The target is a PPC domain-containing protein. The site of interest lies mostly on its beta strands, where hydrophobic side chains sit among charged and polar ones.

Target sequence: MREVELGDGDRRVLVVVVDKGEDAVAAVNEVAQRHDIRGARVTAVGGFASADLGYFEREKRDYRTIPVREQVEVLSLLGDIAENEGKPALHVHAVLGRRDGSTVGGHLLHGEVWPTLEVIISEVGASLAKRVDQETGLALLAGTTAP

Starting minibinder, 67 residues: SSEFYEEARKLMEAYVDEIENNGFDDDEEFDANTELYKKLKKLSKEYGENLSLEEIVQLFWSYKRSR

Backbone model:
């Protein structure tokens, strides 16, 4: 993967190109950690050779997983980066297009990039933080911390 | 620990072998995949690794690539 950084301070924009064979979630987390990104929005388009999606089941308070074992178009990848227990954490959902034009979507757990993923990371001008929500047990976006 | 990763590899191998040898429909595969990740998460906690779901999925992906 390779990235270009634009801007300065807490309003940087990173353009990240993830290479084929790399994992989308791992790659973006690595960039966020290397650049100390604590509050940003994330968007991307590209392709996956395979993926894993999650659907949070309310009654089980846990994820059902959905393996995607076919080449797909990344029609939408939207989310944020926030601090969780002192580390940047990516939270993204994706909509994936199959060969026949049908779609599947959910919480993106893993995506093997093919042939490329084009990611824009835009800092929001503040640190963002997650806190465990007692009802769900999930680390949810709770607010901002001082910049 | 090396012990965690050895036990995790056994679980992942059993899952992949089962999927390759059986004609599961999508719902059956989804259930089996979910079960694998839950077992790995529990195992990770027992060995003190405390991996997140995303890290568990990454572990499985790495296993598949090396297979």
């Amino acid at each position: 993967m390779r990235e270009v950084e634009l801007g300065d301070g807490d309003r940087r924009v990173l353009v990240v190109v993830v290479d084929k064979g790399e994992d989308a979630v791992a790659a973006v987390n690595e960039v966020a950690q290397r650049h100390d990104i604590r509050g940003a929005r994330v968007t991307a388009v590209g392709g996956f050779a395979s993926a894993d999606l999650g659907y949070f089941e309310r009654e089980k308070r846990d994820y059902r997983t959905i393996p995607v074992r076919e080449q797909v178009e990344v029609l939408s990848l939207l989310g944020d980066i926030a601090e969780n227990e002192g580390k940047p954490a990516l939270h993204v959902h994706a909509v994936l297009g199959r060969r026949d034009g049908s779609t599947v979507g959910g919480h993106l757990l893993h995506g093997e990039v093919w042939p490329t993923l084009e990611v824009i990371i835009s800092e929001v001008g503040a640190s963002l933080a997650k806190r465990v929500d007692q009802e769900t047990g999930l680390a949810l976006l709770a607010g901002t911390t001082a910049p | 620990s090396s012990e965690f990763y050895e036990e995790a590899r056994k679980l992942m191998e059993a899952y992949v072998d089962e999927i390759e040898n059986n004609g599961f429909d999508d719902d059956e595969e989804f259930d089996a995949n979910t079960e694998l990740y839950k077992k790995l998460k529990k195992l990770s906690k027992e060995y003190g690794e405390n991996l997140s779901l995303e890290e568990i999925v990454q572990l499985f992906w790495s296993y598949k690539r090396s297979r």

Every structure and outcome here comes from a model's prediction, and none from an experiment.

The binder starts with two helices against the target. On helix 2, D27 and D31 form salt bridges with target R64, F30 lies across target R64, I66 and P67, N33 and T34 hydrogen-bond to target T65, and Y37 bonds to target D52. On helix 3, L53, E54, V57 and W61 cover a patch around target Y63, L109 and H110. Each design alters the best binder so far, called the template.

## Design 1: Along helix 2

What happens with E to F at position 29, N to I at 33 and K to V at 38? The design ranks far lower than the template, and the model cannot place it reliably. Binder E29 and N33 both rest on target P67 in the template. Isoleucine cannot make N33's hydrogen bond to target T65, which may be part of the cost.

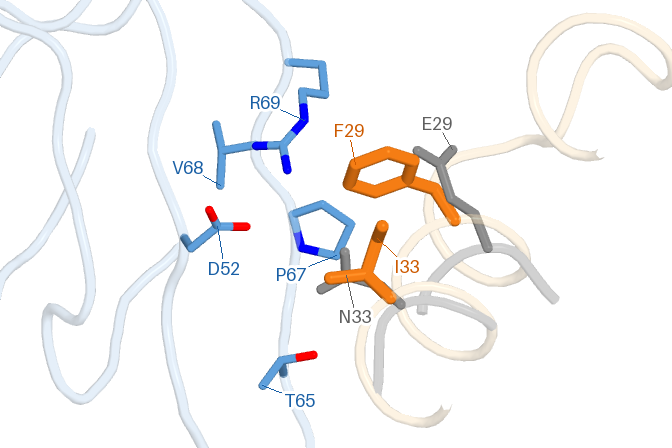
N to I at 33 and E to F at 29, overlaid on the template's pose near target T65 and P67, with old side chains gray, new ones orange and target residues blue. Each close-up shows one of several predicted models, with close polar atoms joined by dashes; the text follows the consensus of the predictions, so the two can differ.

## Design 2: Lysine or arginine

How much does K to R at position 38 matter alone? This design scores far below the template. Binder K38 sits near target K60, a like charge, and arginine keeps that charge on a larger group. No dependable pose emerges, so contacts cannot explain the drop.

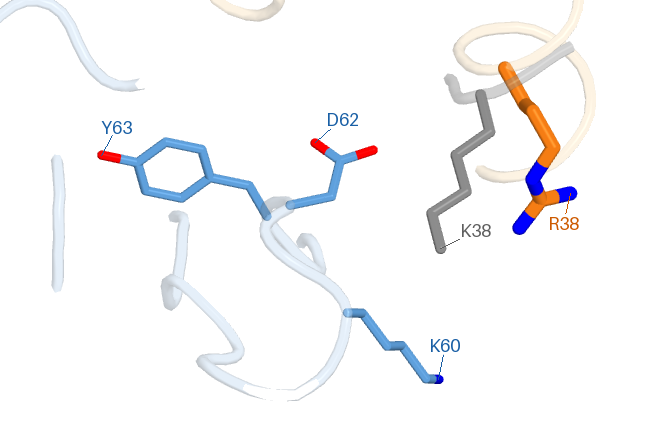
K to R at 38, beside target K60, D62 and Y63.

## Design 3: Both helices

Suppose we combine T to M at position 34, K to R at 38, Q to A at 58 and W to S at 61? By the model, binding is far less likely, and the pose is uncertain. Methionine lacks the hydroxyl that binder T34 offers target T65, and serine cannot cover target H110 as tryptophan does. The arginine already hurts alone, so blame is hard to assign.

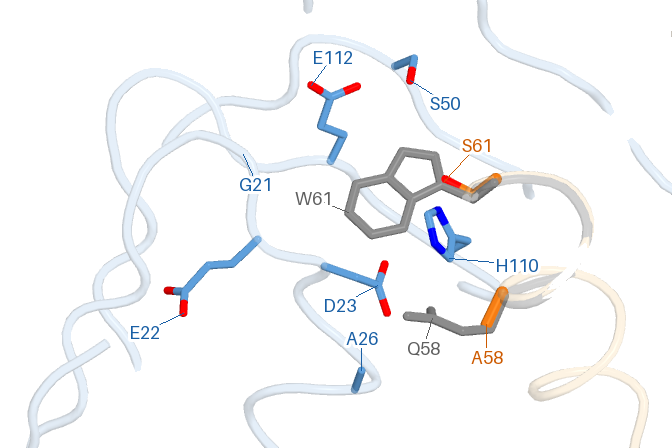
W to S at 61 and Q to A at 58, overlaid on the template's pose near target D23, A26 and H110.

## Design 4: Moving polarity around

What about D to W at position 31, N to A at 33 and V to N at 57? The result ranks far lower, with no trustworthy placement. It removes the side chains that bond to target R64 and T65 from 31 and 33, and puts a polar amide where valine meets target L109. Any of these could matter.

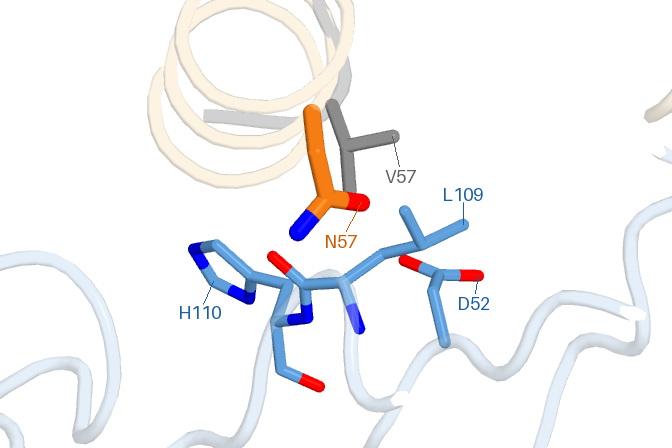
V to N at 57, overlaid on the template's pose near target D52, L109 and H110.

## Design 5: A ring at 33

How does the binder take N to Y at position 33, Q to T at 58 and K to M at 64? It scores far below the template and finds no clear pose. Methionine removes a positive charge near target R69, but tyrosine may be too large for the spot where binder N33 meets target T65.

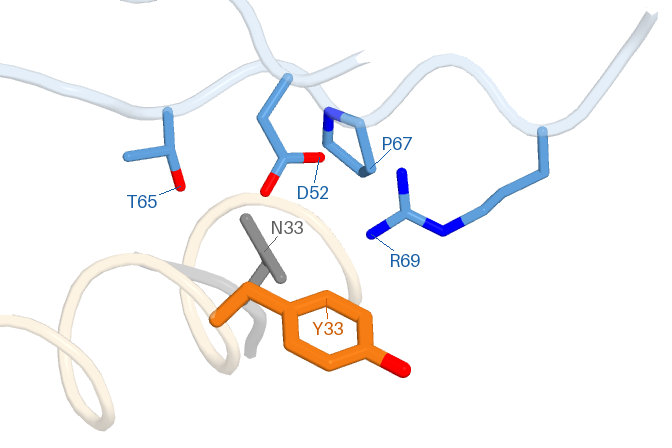
N to Y at 33, with target T65, P67 and R69.

## Design 6: Two hydroxyls

What follows from T to L at position 34, Y to F at 37 and F to K at 60? The model finds this design far less likely to bind and leaves its position unresolved. The hydroxyls that bond to target T65 and D52 both disappear, a plausible cost. The new lysine also replaces a ring that grazes positively charged target R69.

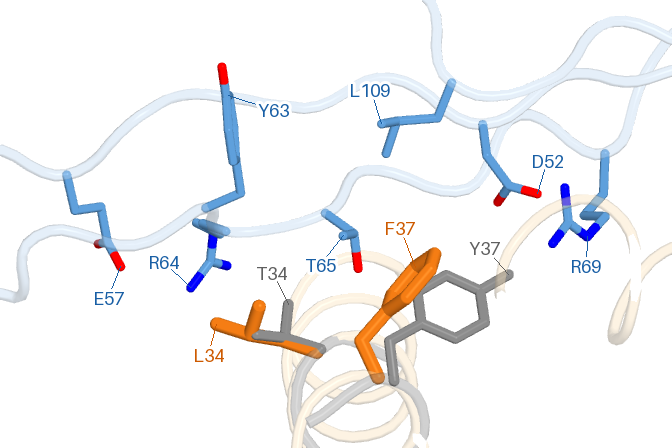
T to L at 34 and Y to F at 37, overlaid on the template's pose near target D52 and T65.

## Design 7: A lysine at 53

Where do D to E at position 27, E to G at 29 and L to K at 53 leave us? The design scores far below the template, without a reliable pose. Binder L53 nestles against target Y63 and L109, where a charge is probably unwelcome, and glycine may loosen helix 2.

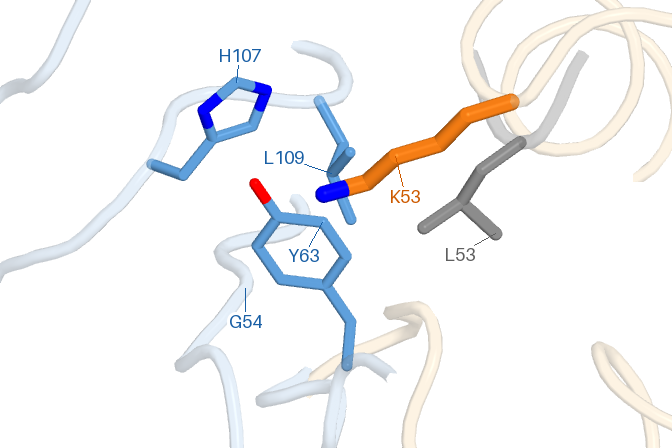
L to K at 53, overlaid on the template's pose near target Y63 and L109.

## Design 8: A glutamate at 53

And D to Y at position 27, F to M at 30, L to E at 53 and Q to L at 58? This ranks far lower too, and its placement is doubtful. Both charges at 53 now accompany large drops, consistent with a hydrophobic preference, though neither is tested alone. Binder D27's salt bridge to target R64 is also forfeited.

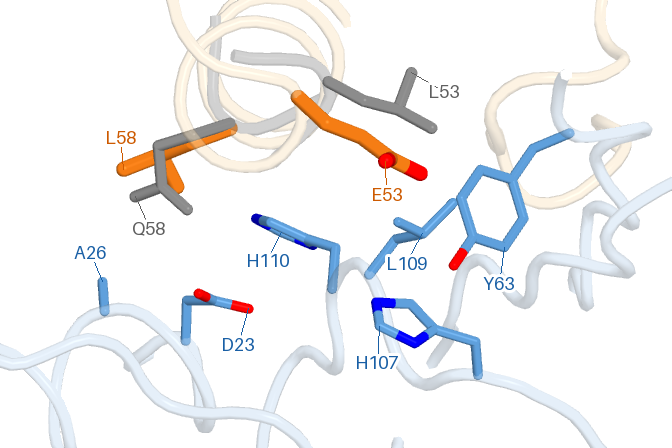
Q to L at 58 and L to E at 53, overlaid on the template's pose near target A26, Y63 and L109.

## Design 9: Two phenylalanines

What comes of F to L at position 30, K to H at 38, F to I at 60 and K to R at 64? The design ranks lower than the template. Leucine may cover target R64, I66 and P67 less fully than binder F30, but the model gives no firm pose to check this against.

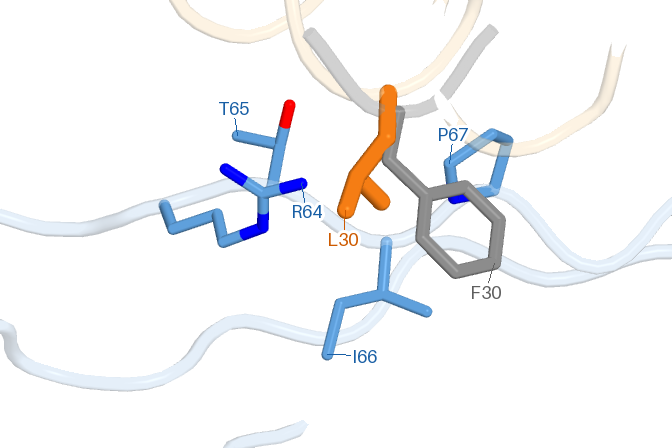
F to L at 30, with target R64, I66 and P67.

## Design 10: A charge at 30

What if we make I to V at position 19, F to E at 30 and K to R at 38? The design scores far above the template and replaces it, carrying all three changes forward.

Binder E30 still lies against target I66 and P67, and it adds a salt bridge to target R64, while binder D27 loses its own. Binder R38 remains near target K60 but now pairs with target E57 and hydrogen-bonds to the backbone of target Y63. Binder K41 gains a salt bridge to target D62, and V19, on helix 1, makes no lasting contact.

Since arginine at 38 does so poorly alone, its value appears to depend on its company. Perhaps E30 seats helix 2 where the arginine can reach its partners.

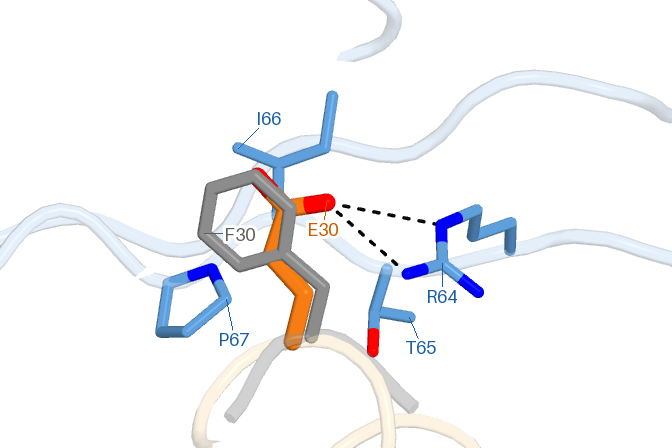
F to E at 30, with target R64, I66 and P67.

## Design 11: Size and charge

How do D to F at position 27, E to Q at 29 and V to I at 57 fare? By the model, the design is far less likely to bind than the new template, and it has no settled pose. Two acids vanish from the stretch facing target R64 and P67, and isoleucine may crowd target L109 and H110, where valine fits.

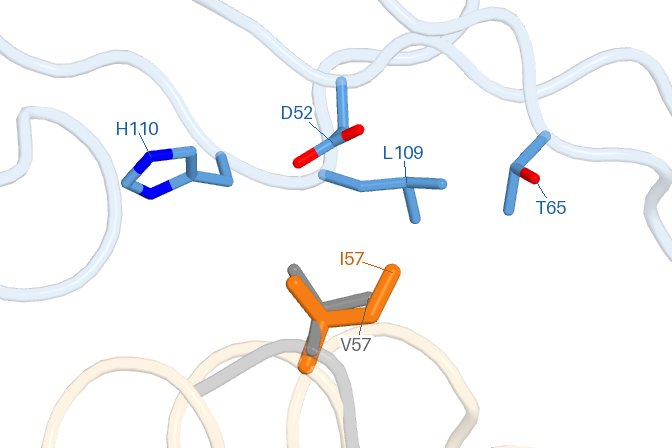
V to I at 57, with target L109 and H110.

## Design 12: Reversing a charge

What do Y to F at position 37, R to E at 38 and L to M at 53 do? The design ranks lower. Binder E38 keeps none of arginine's contacts, plausibly because target E57 repels it. Binder F37 touches target D52 without the hydrogen bond, and M53 leaves target L109 for D62 and T65 while staying on Y63. The whole binder shifts, and its E30 loses the bridge to target R64.

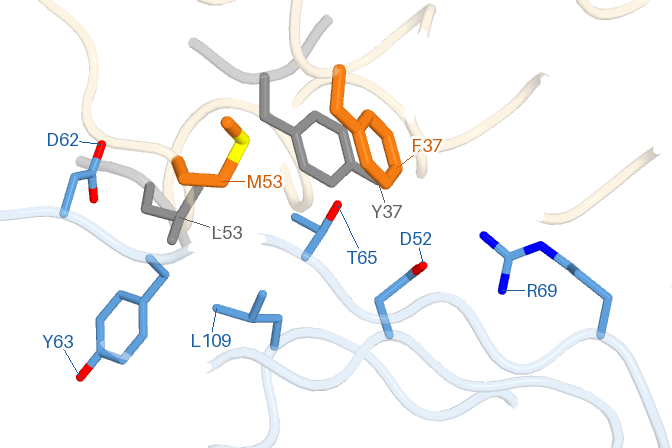
L to M at 53 and Y to F at 37, with target D52, D62, Y63 and T65.

## Design 13: A ring at 53

What does L to F at position 53 do by itself? It scores far below the template. The ring keeps leucine's contacts with target Y63 and L109 and adds T65. Although other contacts appear, binder D31 loses its bridge to target R64 and binder N33 its bond to target T65. The extra bulk seems to disturb the seating of helix 2.

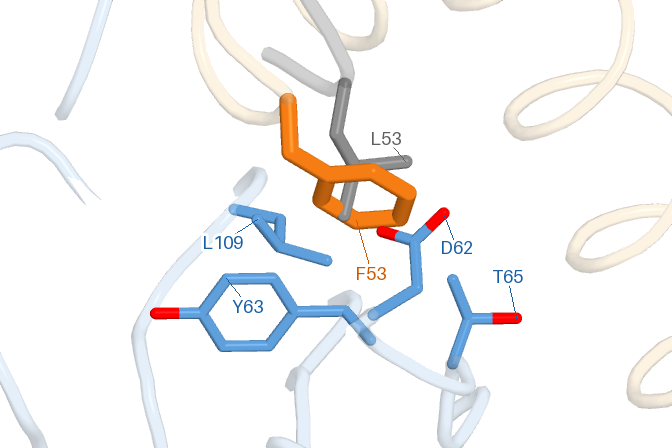
L to F at 53, with target Y63, T65 and L109.

## Design 14: An amide at 61

How about W to Q at position 61 alone? This ranks far lower. Glutamine keeps the hydrogen bond to target D52 and still touches target H110, but gives up tryptophan's packing against target D52 and R69. Binder Y37 also loses its bond to target D52. The broad ring apparently supplies something a hydrogen bond cannot replace.

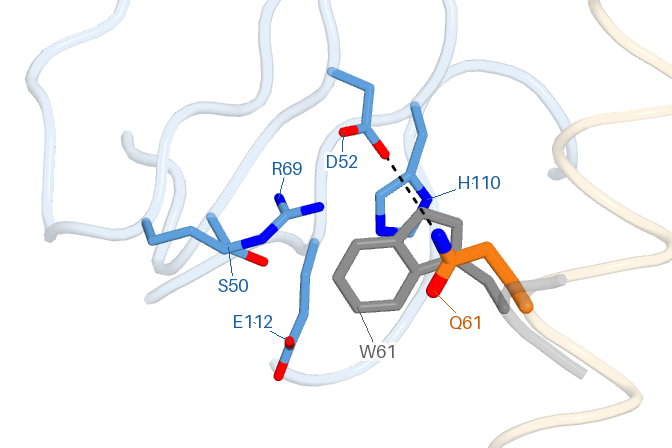
W to Q at 61, with target D52, R69 and H110.

## Design 15: A serine at 33

What is the effect of N to S at position 33, E to K at 35, Y to W at 63 and R to K at 65? The design is more likely to bind, by the model, and all four changes enter the template.

Binder S33 keeps asparagine's contacts with target T65 and P67 and adds a hydrogen bond to the T65 backbone. A short hydroxyl side chain may suit this close approach to a strand. Binder K35 and W63 make no steady contact, and K65 only brushes target G21. Binder K64 also no longer sits near target R69, so serine cannot take sole credit.

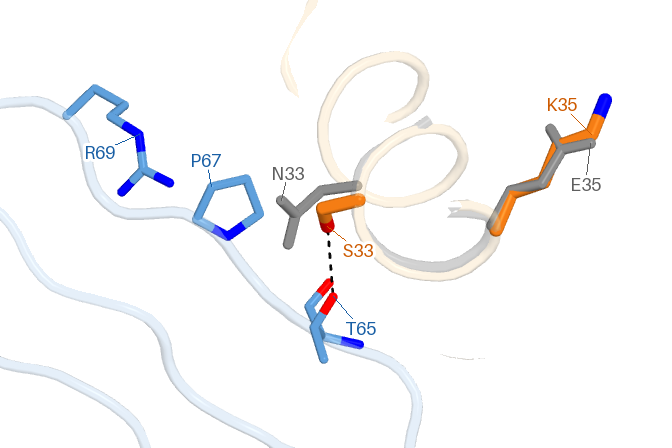
N to S at 33 and E to K at 35, with target T65 and P67.

## Design 16: In a loop

Does F to Y at position 24 make a difference? The design ranks about level with the template, which stays as it is. Neither ring engages the target from this binder loop, so the added hydroxyl probably has little to act on.

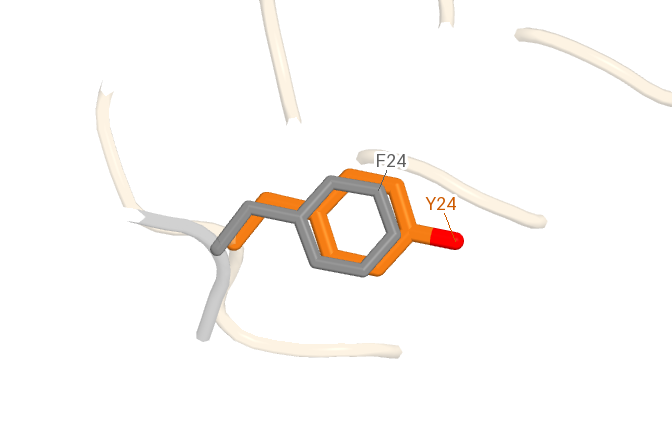
F to Y at 24, with no target residue near enough to draw.

## Design 17: Two glutamates

Where do E to L at position 30, E to V at 54 and Q to K at 58 land? The design scores far below the template. Binder L30 covers target R64, I66 and P67 but cannot form the salt bridge. Binder V54 loses glutamate's hydrogen bond to target H107 and most of its contact with target L109, while position 58 still just grazes target A26. The lost polar bonds are the likeliest cause.

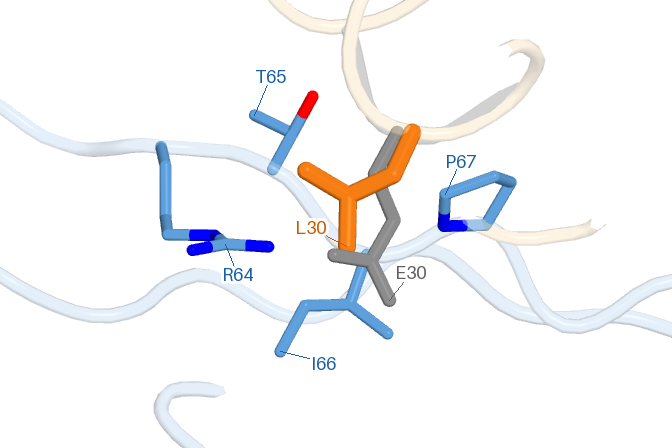
E to L at 30, with target R64, I66 and P67.

## Design 18: A ring at 36

What should we expect from L to F at position 36? The design ranks higher and becomes the template. Neither side chain holds a contact with the target, although binder E29 regains a contact with target P67 that lapses in design 15. The ring may adjust helix 2 from within the binder, but the contacts do not establish why it helps.

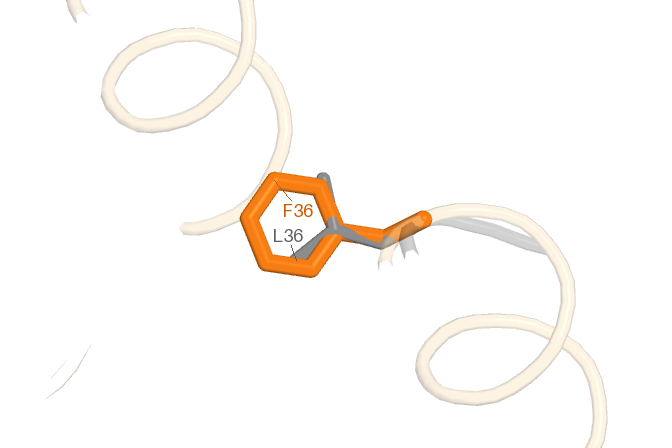
L to F at 36, with no target residue near enough to draw.

## What this target wants

Design 18 is the best overall and ranks far higher than the start. It carries the changes from designs 10, 15 and 18.

Final sequence: SSEFYEEARKLMEAYVDEVENNGFDDDEEEDASTKFYRKLKKLSKEYGENLSLEEIVQLFWSWKKSR

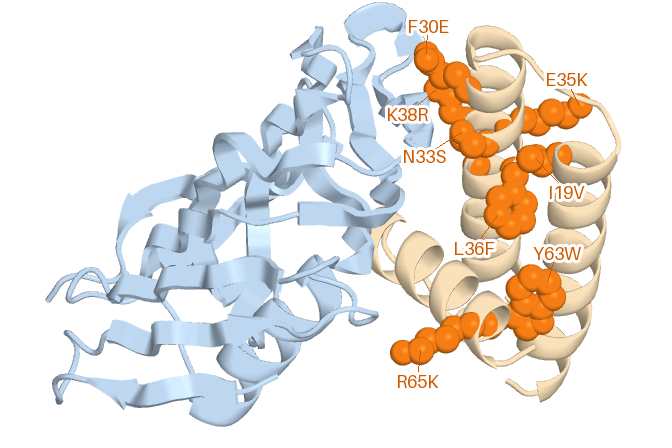
The final complex, with the target pale blue, the binder pale orange and side chains that differ from the start as orange spheres.

The predictions favor a polar face on binder helix 2. Acids at 30 and 31 pair with target R64, small hydroxyl side chains at 33 and 34 bond to target T65, and tyrosine at 37 reaches target D52. Arginine at 38 bridges to target E57 and D62, but is favored only in designs that also carry E30 and V19.

On helix 3, they favor a close fit of shapes: leucine at 53 against target Y63 and L109, valine at 57 on target L109, and tryptophan at 61 across target D52, R69 and H110. Binder E54 and Q58 add hydrogen bonds to target H107 and D23, respectively. Away from the interface, phenylalanine at 36 is preferred to leucine.

Single changes argue against phenylalanine at 53 and glutamine at 61. Combined changes suggest, less firmly, avoiding a charge at 53, an acid at 38, and hydrophobic replacements for the polar residues at 30, 33, 34 and 54.